Designing a nanobody against dihydrofolate reductase

The target is dihydrofolate reductase from Pterygota, with the sequence: MAPRINLIVAVCENFGIGVSGNLPWRLKSELAFFKRMTLSTQDAAKKNMVIMGRRTWDSIPEKFRPLPGRVNVILSRQPRCNNLPQDVQVFSSFEAVVDALQQESMADKIETAWVIGGSSVYQTALKSPFCHRVYLTKINKSYDCDTFLEPIEEEYFTRVQDPAVPQDTQVENDTTFDYIVYERISGTS

Our starting nanobody, numbered sequentially along its chain, is: QLQLVESGGGLVQPGGSLRLSCEASGFISRLDAMAWYRQAPGKQRELVAFIFPKGYANYADSVKGRFTISRDNAKNTVYLQMNSLRPEDTAIYYCAKIERRPGEGPYPYWGKGTPVTVSS

Predicted structure:
Amino acid sequence: MAPRINLIVAVCENFGIGVSGNLPWRLKSELAFFKRMTLSTQDAAKKNMVIMGRRTWDSIPEKFRPLPGRVNVILSRQPRCNNLPQDVQVFSSFEAVVDALQQESMADKIETAWVIGGSSVYQTALKSPFCHRVYLTKINKSYDCDTFLEPIEEEYFTRVQDPAVPQDTQVENDTTFDYIVYERISGTS
Amino acid sequence: QLQLVESGGGLVQPGGSLRLSCEASGFISRLDAMAWYRQAPGKQRELVAFIFPKGYANYADSVKGRFTISRDNAKNTVYLQMNSLRPEDTAIYYCAKIERRPGEGPYPYWGKGTPVTVSS
């Protein structure tokens, strides 16, 4: 079966996701959730993929990139660059990644592909018919943001439960947040 | 059962145009995205364009500005207008419905295809 393609994203109130290329919050449990979800596989012989734009790649401190244990994919229209690690792949578009994931050679190695940002890559994936789920962390606090997630269209997505995702409100310091999972609505009537 | 029947392919000179049609003879949900794929000899099948029921469409970079996807929901028909054709557009073109079954992610269900040859 071709790998599923999901988004994982944390937003504050008003759907902000960042400011000046950084997160305006620091939540260890949310970071742990991100790591667990993007790393975990059911098949020990497979790995997950993370898909990101060039700005998101640049925002990860060098000591933490490529993200370990996951195939790192950067979306960029520019020619390949010699300063990228060998285990990082570059594709010219989200659609090119989708085509590659449908090939048996990649489908045998990749279980889940996770879109991890930034805002333009999220928007492209949300508008793709191949987006399966959105794993949304909703942080119940307002922050000044200059980067936002487009609204999730409830005509095409519905809330679902995932056993791997805590259902209760999370608390870290004075900040509360909730995990919400959206799944693309089936076309069967 | 769903059948996707493509038509409109053929031989055309570089710079020419073709309009492909795909008629569905079965159920297409009002939520289903439809797509065109192509497969050139010796290459992997690739997405060309997709379109949602409300008309949002997107294209592979190699065809942007030259190809236009459209749909007529009342007729269960999807079209691909191909302009400024090039020899590298030579392929079998497949109509597809992008569907999700319970427990699975979205996946293309292809028709049988219509050949397009662009040569001088």
């Amino acid at each position: 079966m071709a790998p599923r393609i999901n988004l994982i994203v944390a937003v504050c109130e008003n759907f902000g996701i960042g400011v000046s290329g950084n997160l305006p919050w620091r939540l260890k449990s949310e970071l742990a959730f991100f790591k667990r979800m993007t790393l975990s596989t059911q098949d020990a012989a497979k790995k997950n993929m993370v898909i990101m734009g060039r700005r998101t790649w640049d925002s990860i401190p060098e000591k933490f990139r490529p993200l370990p244990g996951r195939v790192n994919v950067i979306l960029s229209r520019q020619p390949r660059c010699n300063n990228l690690p060998q285990d990082v792949q570059v594709f010219s578009s989200f659609e090119a990644v989708v085509d590659a994931l449908q090939q048996e050679s990649m489908a045998d190695k990749i279980e889940t592909a996770w879109v991890i940002g930034g805002s333009s890559v999220y928007q492209t994936a949300l508008k793709s018919p191949f987006c399966h789920r959105v794993y949304l962390t909703k942080i119940n606090k307002s922050y000044d943001c200059d980067t936002f997630l487009e609204p999730i269209e409830e005509e095409y997505f519905t809330r679902v439960q995932d056993p791997a995702v805590p259902q209760d409100t999370q608390v870290e310091n004075d900040t509360t947040f909730d995990y919400i999972v959206y799944e693309r609505i089936s076309g069967t009537s | 059962q769903l059948q996707l029947v493509e038509s409109g392919g053929g031989l055309v000179q570089p710079g020419g145009s073709l309009r492909l049609s795909c008629e569905a003879s079965g159920f297409i949900s009002r939520l289903d995205a439809m797509a065109w794929y192509r497969q050139a000899p010796g290459k992997q099948r690739e997405l060309v364009a997709f379109i949602f029921p409300k008309g949002y469409a997107n294209y592979a970079d190699s065809v942007k500005g030259r190809f236009t996807i459209s749909r007529d929901n009342a007729k269960n028909t999807v079209y691909l207008q191909m302009n400024s054709l090039r020899p590298e557009d030579t392929a079998i073109y497949y109509c597809a419905k992008i569907e999700r079954r319970p427990g699975e992610g979205p996946y293309p269900y292809w028709g049988k295809g219509t050949p397009v040859t662009v040569s001088s």

Every structure and outcome here is a computed prediction, and none has been checked by experiment.

We begin in the nanobody's CDR3, with I to V at position 98. The design ranks far lower. I98 rests against the target's P129 and F130, and with valine there is no reliable placement of the nanobody. Valine is one carbon shorter, so looser packing may matter in this version of the loop. The starting design remains our baseline.

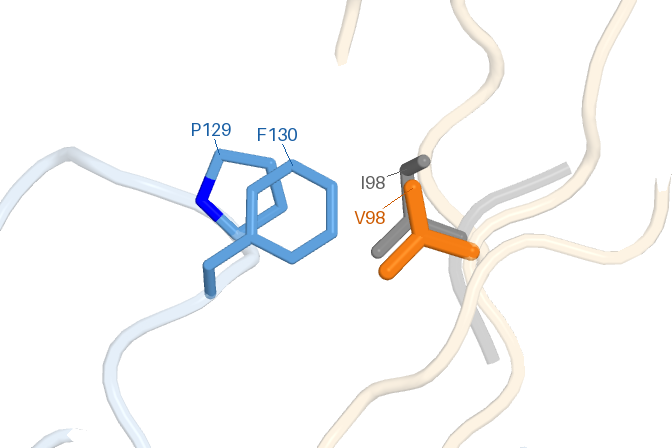
I to V at position 98, with the old side chain in gray, the new one in orange and the target's P129 and F130 in blue. Each close-up shows one of several predicted models, with close polar atoms joined by dashes; the text goes by what most predictions agree on, which may be fewer bonds.

The next round pairs G to T at position 105 with P to W at position 106, and is expected to hurt badly. In CDR3, G105 grazes the target's R4 and H132, while P106 nestles against its P129, F130 and H132. The variant finds no convincing fit. Glycine and proline both shape loops, so the turn may be disturbed, though we cannot blame either replacement alone.

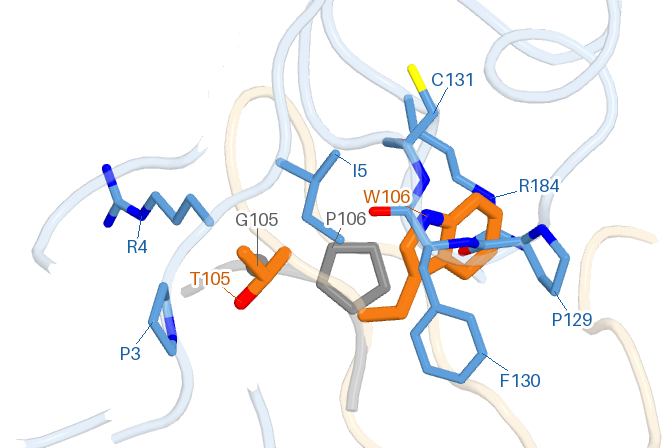
G to T at position 105 and P to W at position 106, overlaid on the earlier pose near target R4, P129 and F130.

Now take P to E at position 106 with P to L at position 108. This ranks far below the baseline. Both prolines touch the target's F130, with P108 also reaching its Q102, and without them the complex is uncertain. Plausibly CDR3 loses stiffness, or the new charge sits poorly beside a nonpolar patch.

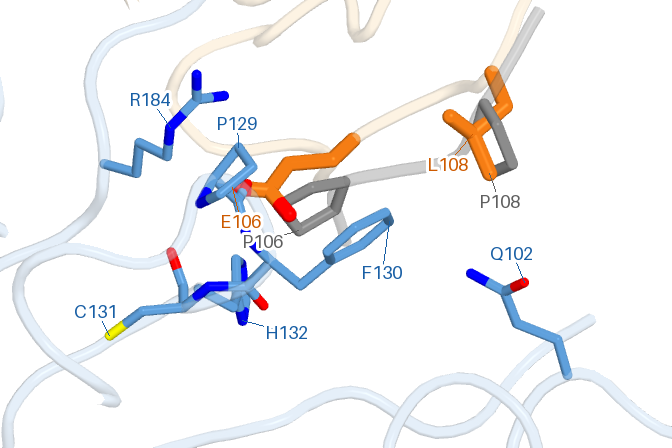
P to E at position 106 and P to L at position 108, overlaid on the earlier pose near target Q102, P129 and F130.

Over in CDR1, A to I at position 33 is expected to hurt a great deal. The alanine's methyl group lies against the target's P129, and the isoleucine variant cannot be placed with confidence. The likely reading is that there is too little room for a large, branched side chain.

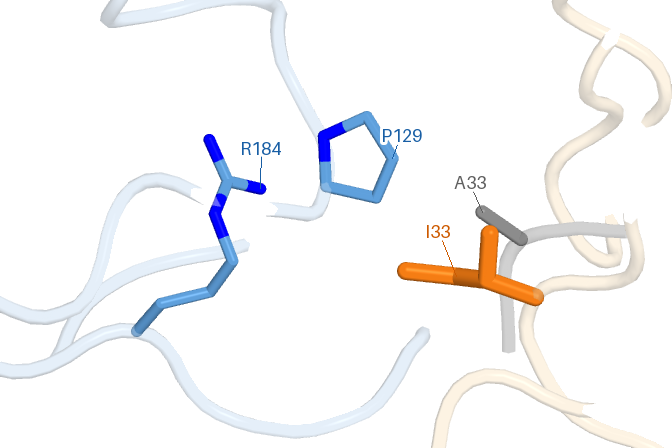
A to I at position 33, with target P129 and R184.

Back in CDR3, we have E to D at position 104, which ranks lower. Aspartate keeps the charge on a shorter arm and still touches the target's M1. Elsewhere, however, the nanobody's R100 stops packing against target E183, and its P106 comes away from target H132. The cost seems to be paid along the loop.

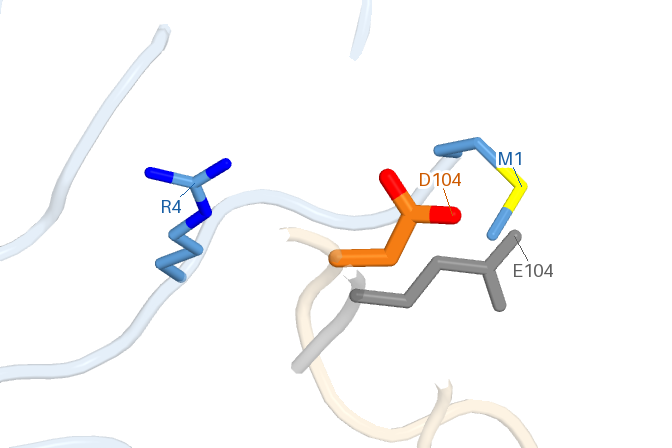
E to D at position 104, with target M1 and R4.

What about E to L at position 104, together with P to Y at position 106? The ranking is essentially unchanged. Leucine keeps the contact with target M1. Tyrosine leaves the target's P129, stays on F130 and H132, adds C131 and R184, and hydrogen bonds to that arginine. The nanobody's D32 and R100 gain hydrogen bonds too, but packing against target Q103 and E183 is lost. Gains and losses may cancel, and the baseline stands.

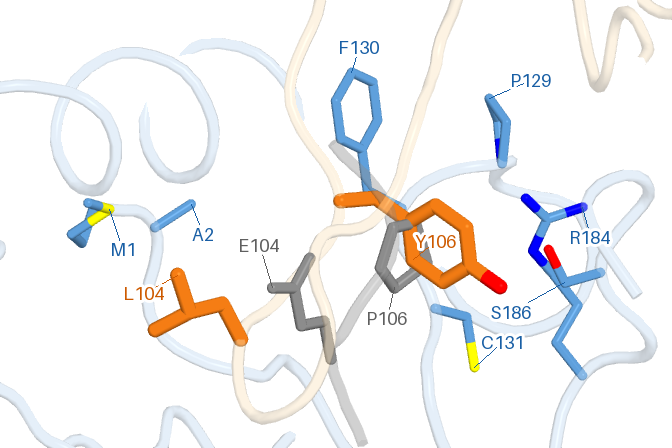
E to L at position 104 and P to Y at position 106, with target M1, F130, C131 and R184.

Next come L to I at position 31, in CDR1, and G to A at position 103, in CDR3. Together they rank much lower. L31 leans on the target's Y156 and I185, and the backbone of G103 hydrogen bonds to target R4. No dependable arrangement emerges for the variant. Alanine might restrict the backbone shape behind that bond, but this round cannot separate the replacements.

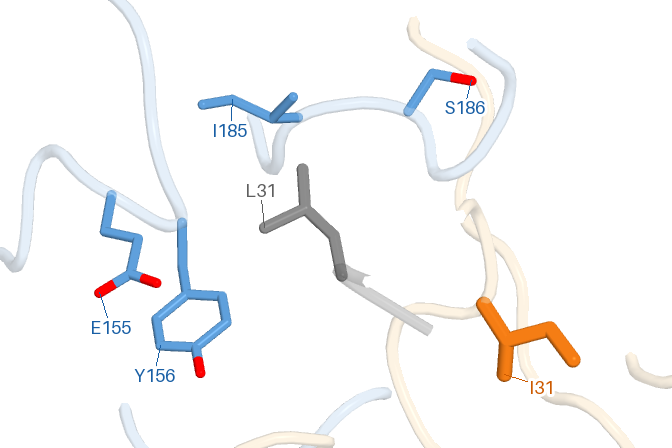
L to I at position 31, overlaid on the earlier pose near target Y156 and I185.

With I to M at position 98, the design ranks far lower. Isoleucine offers the target's P129 and F130 a compact, branched surface, whereas methionine is long and flexible, and leaves the interface unresolved. Being hydrophobic is apparently not enough here.

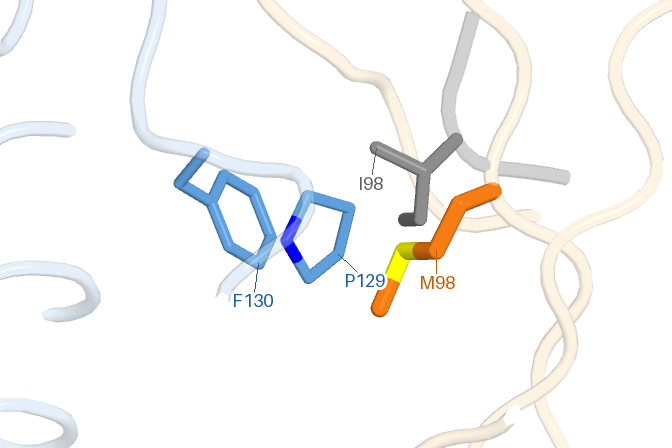
I to M at position 98, with target P129 and F130.

This round combines K to R at position 54, in CDR2, with E to Y at position 104. It is expected to hurt. Arginine preserves the salt bridge to target E155, and tyrosine still meets target M1. CDR3 even picks up contacts with the target's A2 and Q102. But the nanobody's S29, L31 and R100 lose their packing against target G187, I185 and E183, respectively, which may outweigh those gains.

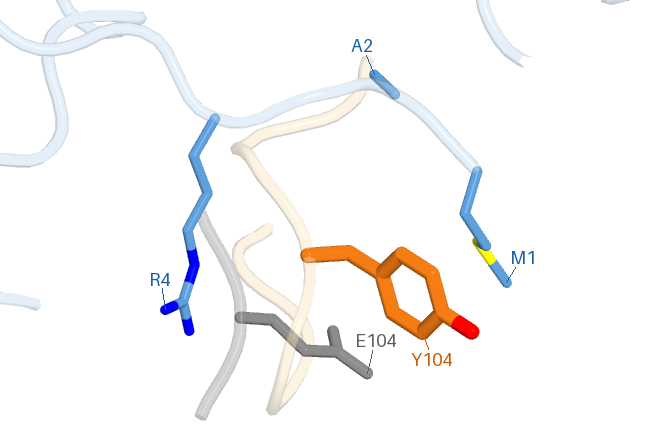
E to Y at position 104, with target M1, A2 and R4.

On its own, K to V at position 54 ranks far below the baseline. Lysine lies along the target's E155 and pairs with its negative charge. Short, neutral valine cannot form that salt bridge, and the nanobody's position becomes uncertain, suggesting that the charge pair is an anchor.

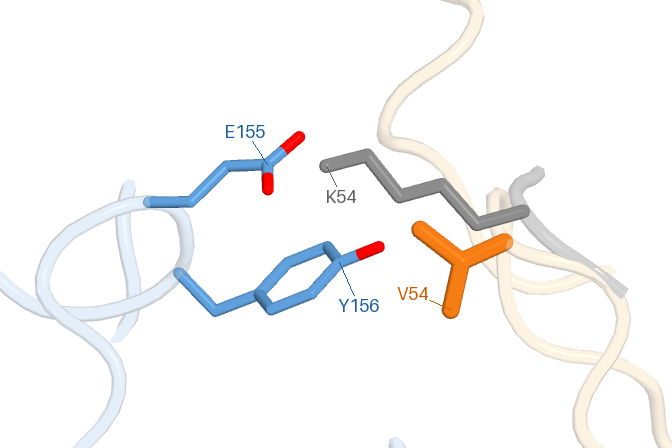
K to V at position 54, overlaid on the earlier pose near target E155 and Y156.

Now consider D to L at position 32 with G to E at position 105. The pair is expected to hurt severely. In CDR1, D32 only brushes target G187, as G105 does target R4 and H132, so lost contacts hardly explain why no credible complex appears. The loops may need these residues for their own shape.

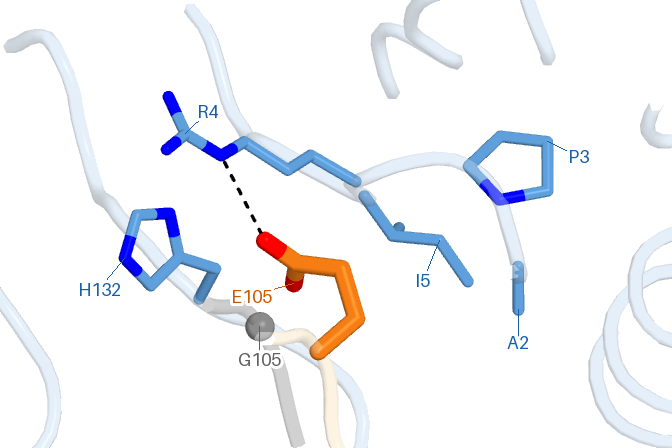
G to E at position 105, with target R4 and H132.

Still working from the starting design, we make R to N at position 100 and Y to W at position 107, both in CDR3. This ranks higher. Asparagine gives up arginine's salt bridge to target E183, but keeps the hydrogen bond to the backbone of target R184 and now packs against that residue. The larger ring at 107 moves from the target's A2 to M1, which the nanobody's E104 releases, and the nanobody's F27 gains target T188. A short polar side chain may suit the exposed backbone here, although the credit belongs to the pair. Both enter the new baseline.

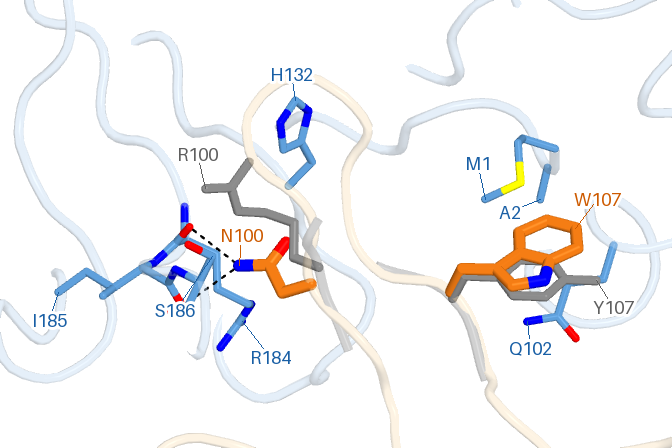
R to N at position 100 and Y to W at position 107, with target M1, A2, R184 and S186.

From there, I to T at position 98 ranks much lower. Threonine is branched like isoleucine, but it brings a hydroxyl to the spot facing the target's P129 and F130, and the variant has no trustworthy fit. Burying a polar group against those rings is probably costly.

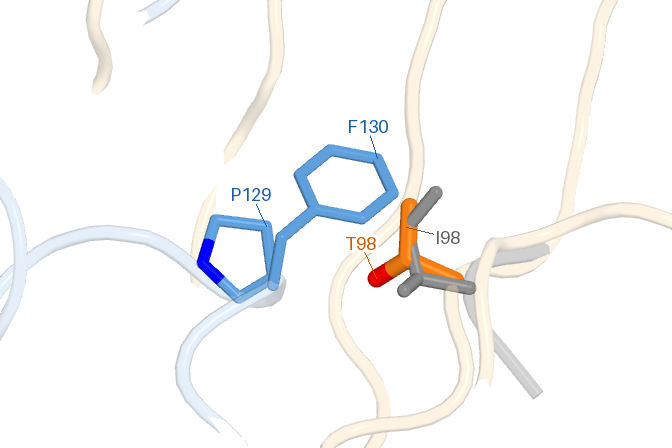
I to T at position 98, overlaid on the earlier pose near target P129 and F130.

Next we combine I to V at position 98 with P to R at position 102, and this is expected to help. Valine keeps the packing against target P129 and F130. Arginine only skims target S186, where proline sat firmly. The backbone of the nanobody's G103 regains a hydrogen bond to target R4, while contacts with target T188 and E95 slip away. Remember that this same valine ranked far lower in the starting design. Perhaps the replacement at 102, or those at 100 and 107, let CDR3 settle around a smaller residue. V98 and R102 are carried forward.

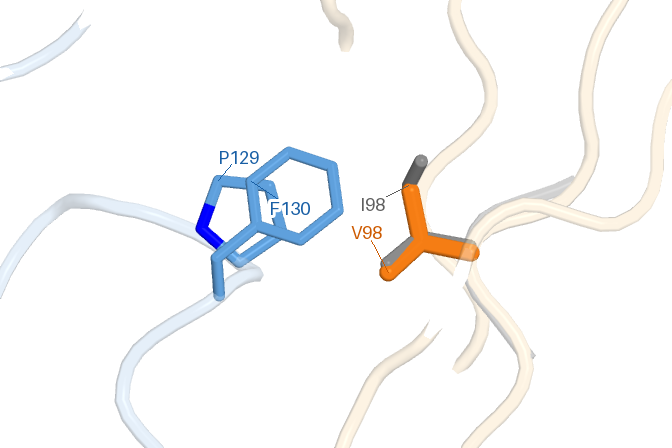
I to V at position 98, beside target P129 and F130.

Suppose we restore two original residues, with V to I at position 98 and W to Y at position 107. The design ranks about level with the baseline. Either residue at 98 covers target P129 and F130. W107 by now lies against the target's A2 and Q102, whereas tyrosine finds no lasting partner, and the nanobody's Y37 and P108 also lose Q102. New contacts with target E95 and E183 may compensate. We keep V98 and W107.

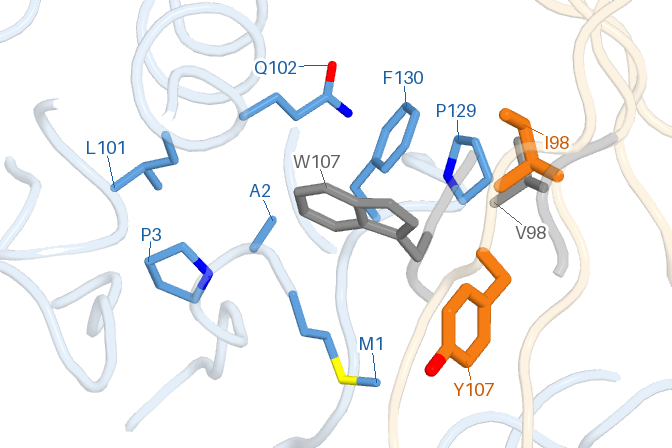
V to I at position 98 and W to Y at position 107, with target A2, Q102, P129 and F130.

Then we have F to E at position 52, in CDR2, with G to A at position 105. The result ranks far lower. F52 spreads its ring over the target's K127, S128 and P129, while G105 sits at the fringe of target R4 and H132. The variant cannot be positioned reliably. Trading an aromatic surface for a charge is a plausible cause, but so is losing the glycine.

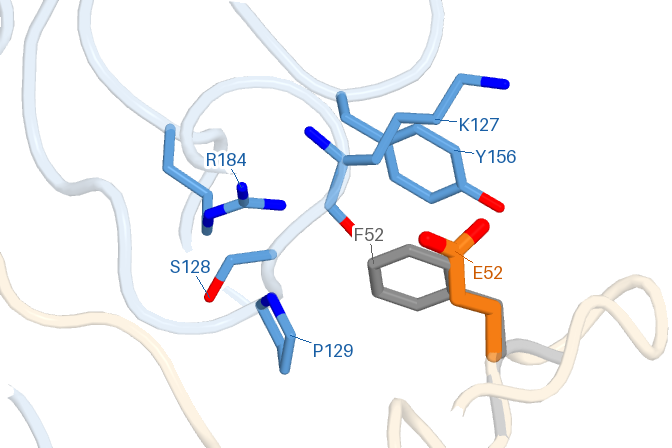
F to E at position 52, overlaid on the earlier pose near target K127, S128 and P129.

In CDR1, L to V at position 31 ranks higher. Valine holds on to the target's Y156 and lets go of I185, while the nanobody's F27 gains target S189 and its framework residue L47 recovers target E95. This replacement comes alone, so it earns the credit, possibly because a smaller side chain lets the surrounding surfaces seat better. V31 joins the baseline.

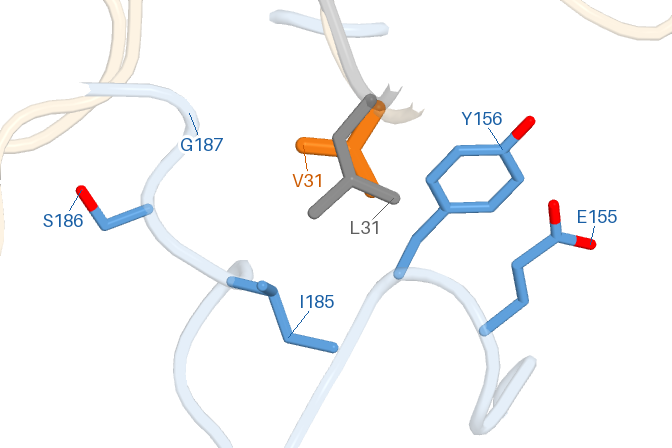
L to V at position 31, with target Y156 and I185.

In CDR2, we pair K to A at position 54 with Y to F at position 56. This is expected to hurt greatly. Alanine removes the salt bridge to target E155, and phenylalanine strips the hydroxyl from a ring resting on target K127. No clear complex results. The lost charge is a natural suspect, given the valine result at 54, but position 56 may contribute. The baseline stays.

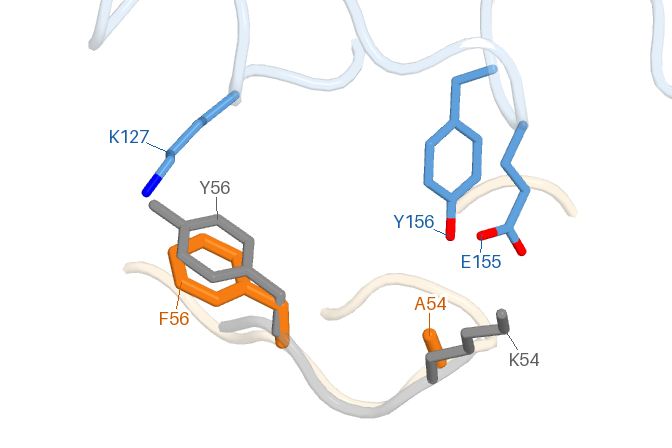
K to A at position 54 and Y to F at position 56, overlaid on the earlier pose near target K127 and E155.

The best design overall therefore carries V31, V98, N100, R102 and W107. It ranks far higher than the start, and its interface is predicted with confidence. Its sequence is: QLQLVESGGGLVQPGGSLRLSCEASGFISRVDAMAWYRQAPGKQRELVAFIFPKGYANYADSVKGRFTISRDNAKNTVYLQMNSLRPEDTAIYYCAKVENRRGEGPWPYWGKGTPVTVSS

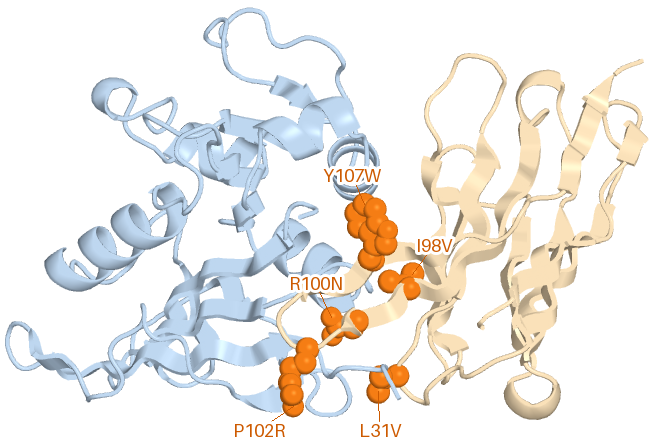
The whole final complex, with the target in pale blue, the nanobody in pale orange and the side chains that differ from the start as orange spheres.

So what does this target want from a binder? The predictions favor a close, nonpolar fit around its P129 and F130. The nanobody supplies that with a small alanine at 33, aromatic rings at 50 and 52, prolines at 106 and 108, and a compact branched residue at 98, where valine is favored only in the remodelled CDR3. Tyrosine at 106 appears tolerable, at least alongside leucine at 104.

Around that core, the predictions favor lysine at 54 opposite target E155, and valine at 31 against target Y156. They also favor, as a pair, asparagine at 100, hydrogen bonding to the target's backbone at R184 and I185, and tryptophan at 107, against its A2 and Q102.

They disfavor bulk at 33, a polar or long flexible side chain at 98, aspartate at 104 and loss of the positive charge at 54. Replacing the nanobody's F52, G103, G105 or P108 also looks risky, although that evidence comes only from paired replacements.